Mutating a nanobody against a hemipteran TRAPP subunit 2-like protein

The surface this nanobody covered was made up of one face of a helical segment, a neighbouring strand and nearby loops. It belonged to the target, trafficking protein particle complex subunit 2-like protein from Hemiptera. All structures and outcomes here were model predictions, and none came from an experiment.

Target sequence: MAVCIAVIGKENAPKYVACYEPEEELDFHYKVHMSLDIIQEKLQPEKRVEDLYLGLLYSTEEHRLYGYVTNTKIKFVVVFKSTSLPRENEIKAMMKNIHSAYIDVICNPFYIPGEMIKSKKFDKSAKSMLTRSSTKEN

Starting nanobody: EVQLVESGGGLVQAGGSLRLSCVASGITIRNSTMAWYRQPPGNERDWVATIFRERTLYADSVKGRFTVSRDNAKNTLYLQMNSLEPEDTATYYCWDFTNNIWGQGTLVTVSS

This is the structural model for those sequences.
């Protein structure tokens, strides 16, 4: 279960961020900031051609951050708790789902590239990945 | 209409101080996570500081020199910038993380 999801633009400007818990929001900015250098390092040409999925970027005692980059240099960062980390293939599938939802955003003729993602459909998709383990929805 | 409007930027000498304001309208920022970012000319946008209620967090490059604060009665976010350096020259943006809204930015120029 993801605790935070971010879409980060070409100039490292966040275009969308969602976190499940308020305390994760504060700490997320710092962790994402620290991980951006690691993302840049992982953008070596030989890796990007075959797989947009960057894998583990950065970890702390409590959290694991995973990365994914599109061919247009839009970055996805997803944060998990270390104690409830999904298997790698599940994380990769989640990243592909985010990418698919993002494609739906940019294929909308009214969306202006480079602006914040305001799509309610995208927001719903992203937030569903944050609340998967919640029992309160029932 | 929902918007964030920054103000308080300008030209200041190195070692000086400025206070930026970000006034929110159409939303209440009391329970929002709010942040300041900056974009130096020709460079990428960098995180500066974040505030949620009484808790704050700062980028290492500004820690000890900048203070983020909020006045809920005025629905306004502040960034107090002290001991300014030429490297602090940038357009400063406020961001409502909870509502995913950016302001338009205010330019700060620090001359040596």
């Amino acid at each position: 279960m993801a605790v935070c999801i971010a879409v980060i633009g070409k100039e490292n400007a966040p275009k969308y961020v969602a976190c499940y818990e308020p305390e994760e929001e504060l700490d997320f900015h710092y962790k994402v900031h620290m991980s951006l250098d690691i993302i840049q390092e992982k953008l070596q040409p030989e890796k990007r051609v075959e797989d947009l999925y960057l894998g583990l970027l950065y970890s702390t005692e409590e959290h694991r951050l995973y990365g994914y980059v599109t061919n247009t240099k839009i970055k996805f960062v997803v944060v998990f708790k270390s104690t409830s980390l999904p298997r790698e293939n599940e994380i990769k599938a989640m990243m592909k789902n985010i990418h698919s939802a993002y494609i739906d955003v940019i294929c909308n003729p009214f969306y202006i590239p480079g602006e914040m993602i305001k799509s309610k459909k995208f927001d719903k998709s992203a937030k569903s990945m944050l609340t998967r383990s919640s029992t309160k929805e029932n | 209409e929902v918007q964030l409007v920054e103000s308080g930027g300008g030209l200041v000498q190195a070692g000086g101080s400025l206070r930026l304001s970000c006034v929110a309208s159409g939303i209440t920022i009391r329970n929002s996570t709010m942040a300041w970012y900056r974009q130096p000319p020709g460079n990428e946008r960098d995180w500066v500081a974040t505030i949620f209620r009484e808790r704050t967090l700062y980028a290492d490059s500004v820690k000890g020199r900048f203070t983020v604060s909020r006045d809920n009665a005025k629905n306004t976010l502040y960034l107090q910038m002290n001991s300014l350096e030429p490297e602090d020259t940038a357009t400063y943006y406020c961001w409502d993380f909870t509502n995913n809204i950016w302001g338009q930015g205010t330019l700060v120029t620090v001359s040596s």

Numbering runs sequentially along each chain and follows no antibody scheme. A script chose the mutations, and each variant was built on and compared with the best design up to that point, which I call the template. All mutated positions belong to the binder.

1. The first mutation was T to Y at position 50, in CDR2, where the threonine lay against L26 and H29 of the target helix. Predicted binding diminished, and the template stayed. The variant had no reliable pose, so its contacts could not be read. Tyrosine is far larger than threonine and may not have fitted so close to the helix.

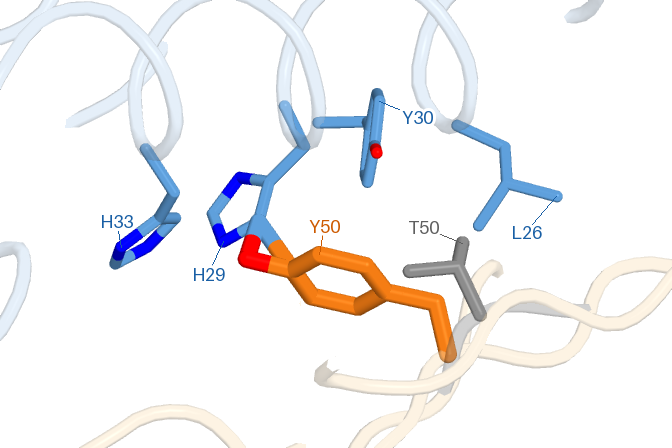
T to Y at position 50 near target L26, H29, Y30 and H33, with the old side chain gray, the new one orange and target residues blue. Throughout, dashed lines are the polar contacts of just the one model drawn; the text follows the consensus of the predictions, so the two can differ.

2. Next came N to D at position 100, in CDR3. The asparagine hydrogen-bonded to the backbone of target V17 and rested on target M116. Modelled binding deteriorated sharply versus the template. No trustworthy pose emerged. Aspartate keeps the shape of asparagine, but its side chain cannot donate a hydrogen bond, and its negative charge was probably costly beside these nonpolar residues.

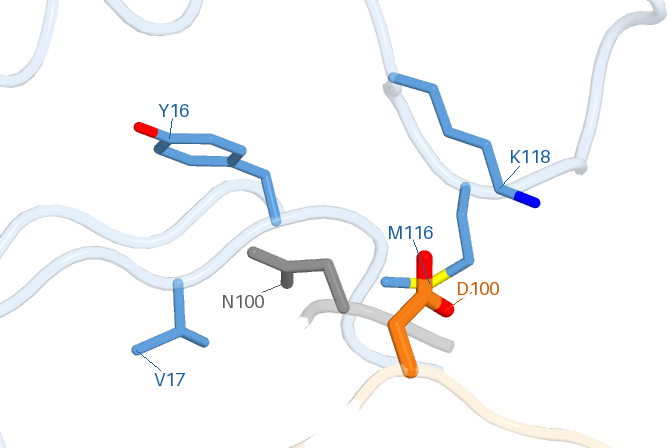
N to D at position 100, with target Y16, V17, M116 and K118.

3. This variant combined R to L at position 55, a CDR2 residue lying on target L26, with N to S at position 100, the residue bonded to the target's V17 backbone. The binder was predicted to end up binding worse, and both mutations were dropped. Its placement was uncertain. Serine may have been too short to do the asparagine's job, but the loss of the arginine could equally have mattered.

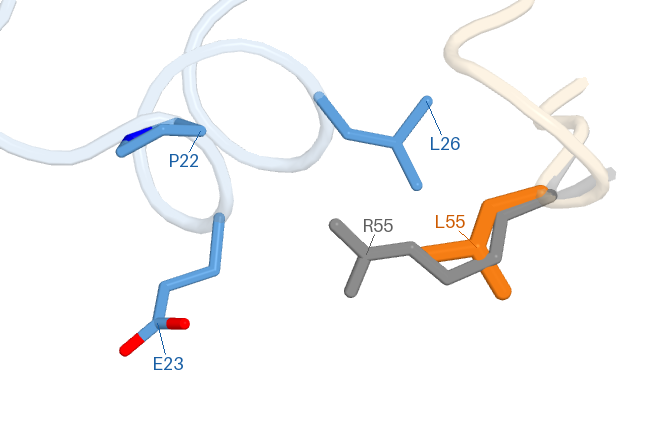
R to L at position 55, with the variant laid onto the earlier pose beside target P22, E23 and L26.

4. A to Y at position 59 changed a CDR2 residue that had no consistent contact with the target. As far as predicted binding went, the mutation was about neutral, and it was not kept. The tyrosine did reach target H33, but a contact at the rim of the site apparently added little.

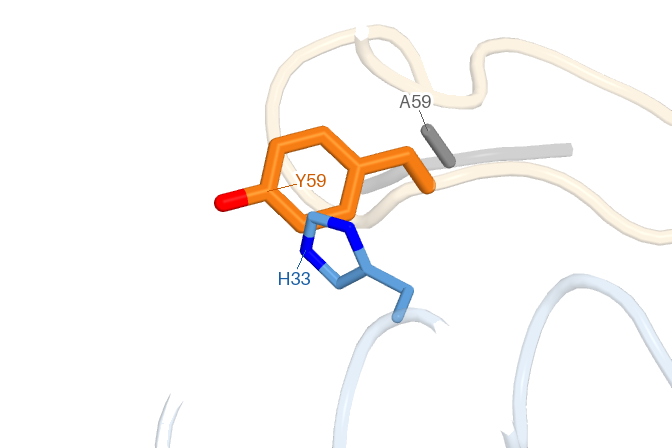
A to Y at position 59, with target H33.

5. T to I at position 50 again replaced the threonine on target L26 and H29. The variant's affinity was estimated to be lower than the template's, and the model could not place it with confidence. Isoleucine is branched like threonine, but it is larger and has no hydroxyl. Together with the tyrosine result, this suggested that the spot had little room, preferred a small polar group, or both.

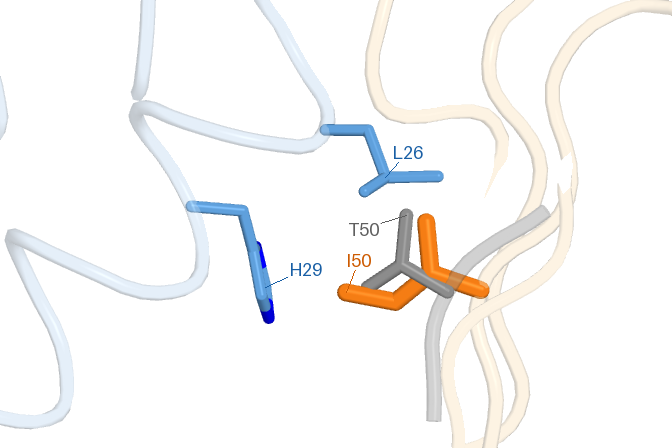
T to I at position 50, with target L26 and H29.

6. N to M at position 100 replaced the asparagine that bonded to the target's V17 backbone and touched M116. With the template as the baseline, it raised predicted affinity greatly, and the variant became the template. The methionine packed against target Y16 and V17, while its backbone hydrogen-bonded to target K118. Binder T50 lost contact with target H29, and binder W95 with target P14. A long, flexible, nonpolar side chain seemed to suit this patch well enough to outweigh those losses and the asparagine's hydrogen bond.

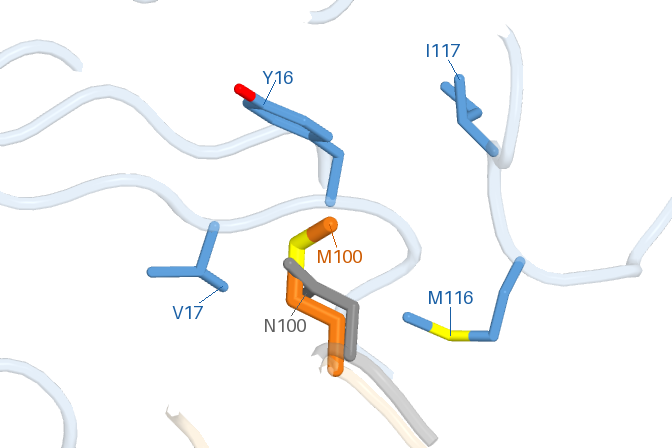
N to M at position 100, with target Y16, V17, M116 and I117.

7. F to R at position 52 changed a CDR2 residue that sat on target P22. Binding was enhanced in the prediction, and R52 was carried forward. The arginine also sat on P22, so the contacts did not explain the gain. Its positive charge may have suited the acidic start of the target helix, around E23 and E25.

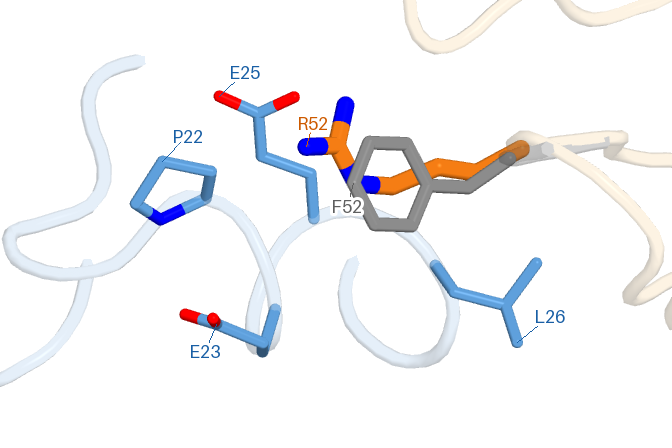
F to R at position 52, with target P22, E23, E25 and L26.

8. R to Y at position 52, on target P22, came with M to Q at position 100, on target Y16 and V17. Computed binding fell far below the template's. The tyrosine still touched P22, and the glutamine touched V17 and bonded to its backbone. However, the Y16 contact disappeared, as did the backbone bonds from binder positions 99 and 100 to target K118 and the contacts of binder W95 with target H29. Losing the charge at 52 or the nonpolar packing at 100 could each have been responsible.

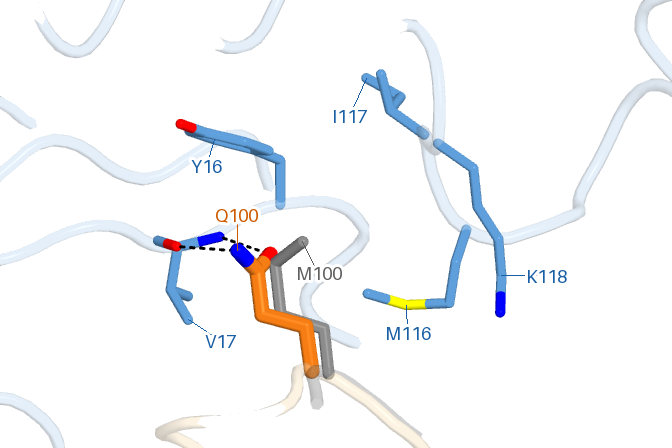
M to Q at position 100, with target Y16, V17, M116, I117 and K118.

9. T to N at position 33 was paired with A to G at position 59. The CDR1 threonine touched and hydrogen-bonded to target E25, while the alanine only grazed target H33. The binder was expected to bind much worse, so the template stood. There was no dependable pose. Asparagine may have missed the geometry needed for E25, or glycine may have loosened the binder's backbone, and the pair could not be separated.

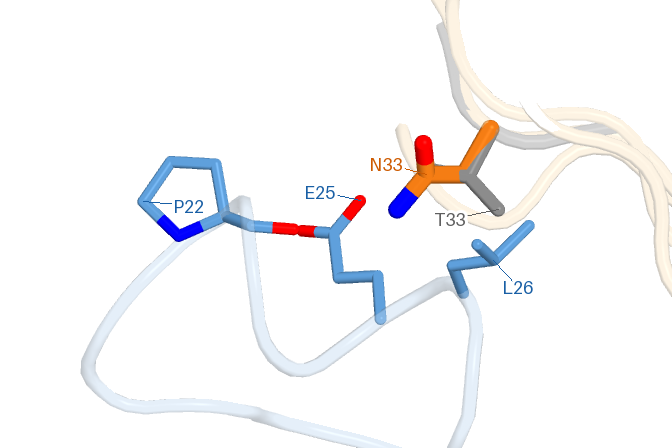
T to N at position 33, with the variant laid onto the earlier pose beside target P22, E25 and L26.

10. F to W at position 97 enlarged a CDR3 ring nestled between the target's strand and helix, against V17, A18, C19, E25, F28 and H29. For modelled binding, this was strongly detrimental. The tryptophan kept most of those neighbours and reached target C4, but binder W95 lost its hold on target V17 and H29. New hydrogen bonds from binder Y37 to target H33 and binder E44 to target N12 did not compensate. The bigger ring probably crowded W95 out of place.

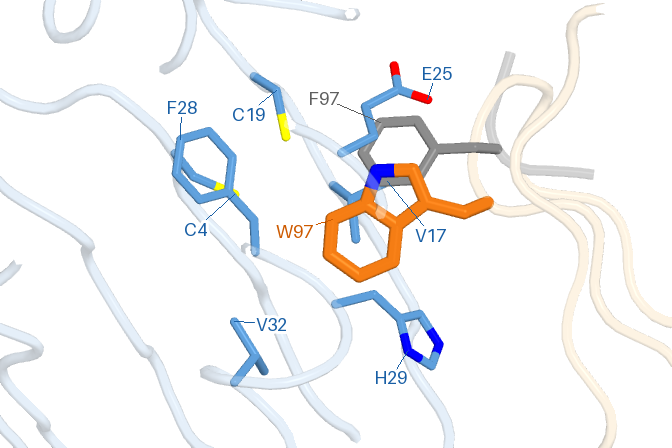
F to W at position 97, with target C4, V17, C19, E25, F28, H29 and V32.

11. I to V at position 51, in CDR2, came with T to R at position 98, in CDR3. The isoleucine just brushed target L26, and the threonine had no stable contact. Affinity was estimated to be higher than the template's, and both mutations were kept. The valine still only brushed L26, whereas the arginine formed a salt bridge with target E25. Binder Y37 and E44 gained hydrogen bonds to target H33 and N12, while binder W47 and W95 loosened their grip on target H29. The salt bridge was a plausible cause, though neither mutation was tested alone.

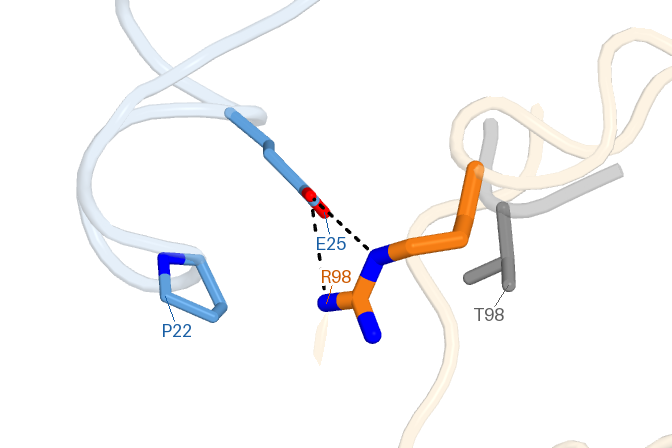
T to R at position 98, with target P22 and E25.

12. R to M at position 52 was combined with F to V at position 97. By now the arginine touched target P22, bonded to its backbone and made a salt bridge with target E25, while the phenylalanine lay between the target's strand and helix. Against the template, the pair lowered predicted affinity steeply and left no credible pose. Methionine could not replace the arginine's polar bonds, and valine offered neither a ring's bulk nor a polar group, so either might have hurt.

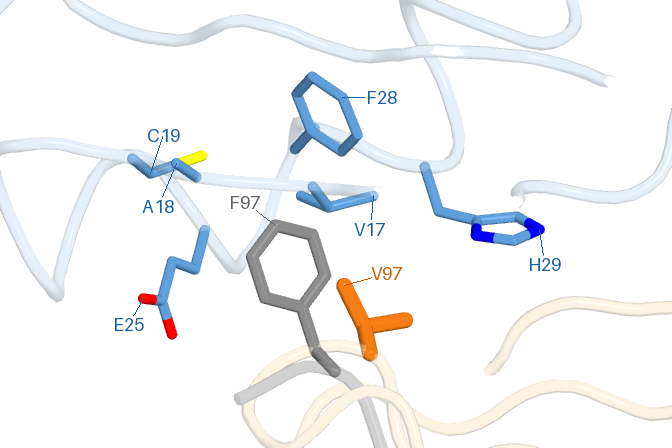
F to V at position 97, with target V17, A18, C19, E25, F28 and H29.

13. This variant carried T to V at position 50 and M to L at position 100. The threonine now touched target L26 and H29 and hydrogen-bonded to H29. The methionine covered target Y16, V17 and M116, with its backbone bonded to target K118. Predicted binding was greatly diminished, and the template remained. Both new side chains kept the same packing partners, but the bonds to H29 and K118 were gone. Valine lacks the hydroxyl, and branched leucine may have shifted the loop, though their shares of the loss were unknown.

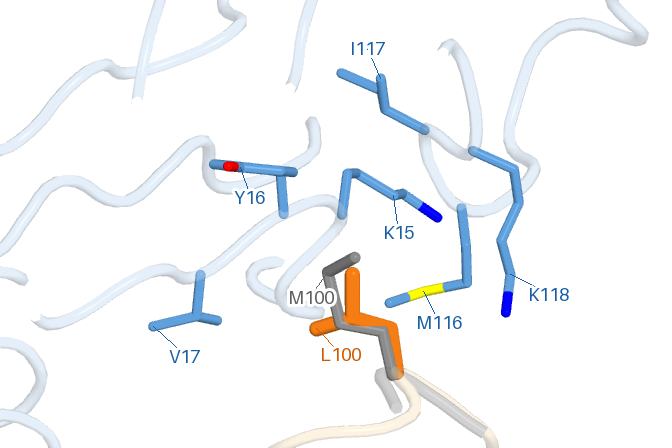
M to L at position 100, with target K15, Y16, V17, M116, I117 and K118.

14. Two CDR3 residues changed together: W to F at position 95 and F to N at position 97. The tryptophan touched target P14, V17, H29 and M116, and the phenylalanine touched target V17, C19, E25, F28 and H29. Computed binding improved, and this became the template. F95 kept the tryptophan's partners except P14, while N97 gave up most of the ring's packing and hydrogen-bonded to E25 and H29. Binder E44, W47 and L57 gained packing on target N12, H29 and D27, respectively, and the bonds from binder Y37 to H33 and E44 to N12 lapsed. Smaller residues may have let the loop settle and pair with the helix's polar groups, but the gain belonged to the mutations jointly.

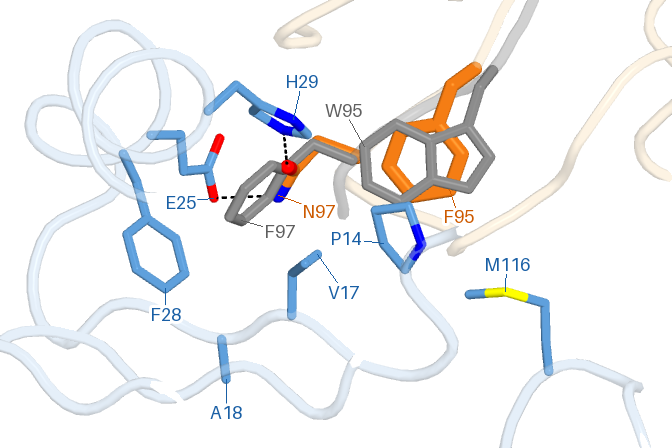
W to F at position 95 and F to N at position 97, with target P14, V17, A18, E25, F28, H29 and M116.

15. N to Q at position 97 was paired with N to A at position 99, also in CDR3. N97 bonded to target E25 and H29, and N99 bonded through its backbone to target K118. The binder was predicted to bind about as well as before, and the template was retained. The glutamine kept the H29 bond and packed on target V17 and E25, losing the bond to E25, which gained a salt bridge with binder R52. Alanine kept the K118 bond, as expected for a main-chain interaction.

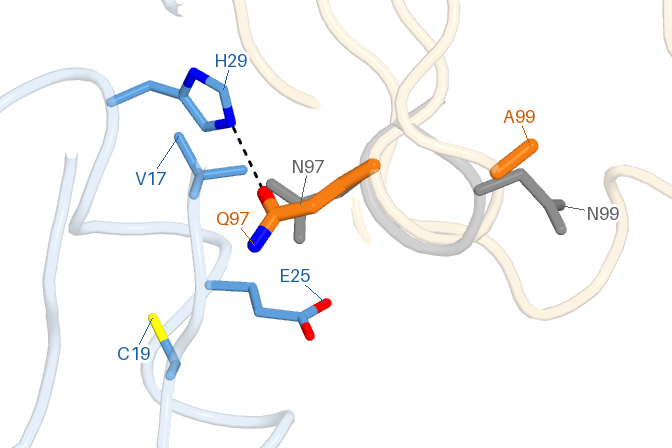
N to Q at position 97 and N to A at position 99, with target V17, C19, E25 and H29.

The best design overall was variant 14, which carried V51, R52, F95, N97, R98 and M100. It was predicted to bind far better than the starting nanobody, with a confidently modelled interface.

Final nanobody: EVQLVESGGGLVQAGGSLRLSCVASGITIRNSTMAWYRQPPGNERDWVATVRRERTLYADSVKGRFTVSRDNAKNTLYLQMNSLEPEDTATYYCFDNRNMIWGQGTLVTVSS

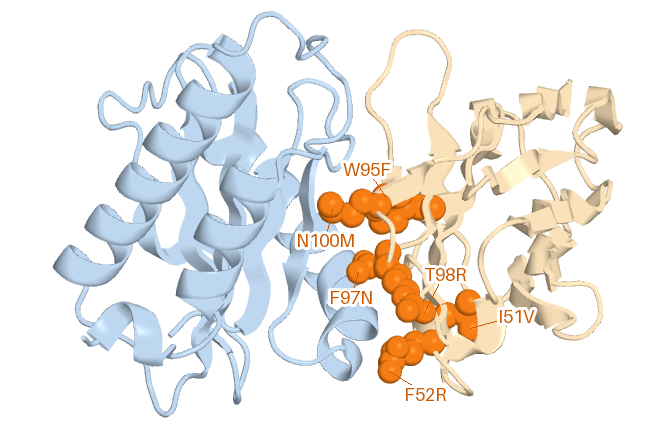
The final complex, with the target pale blue, the binder pale orange and side chains that differ from the start as orange spheres.

For this target, the predictions favored methionine at binder position 100, covering target Y16, V17 and M116, with the backbone at 99 and 100 bonded to target K118. Binder F95 and W102 supplied aromatic packing nearby. Along the helix, target E25 and H29 were served by polar partners: threonine at 33, threonine at 50 and, alongside F95, an amide at 97. Arginine was favored at 52, on target P22 and L26. Arginine at 98 arrived in an improving pair, although its salt bridge was not seen in the final interface.

The rest of the interface came from binder R55 and L57 on target L26, W47 on the helix, Y37 on target P14 and H29, D46 on target H33, and Q39, E44 and R45 on the target loop around E11. Of these, only R55 was ever mutated.

The predictions argued against larger residues at 50, aspartate at 100 and tryptophan at 97 next to W95, and extra bulk at 59 brought no clear benefit. Replacing T33, R52 or M100, or putting valine at 50, also fared badly, but only in double mutants, so those warnings were less certain.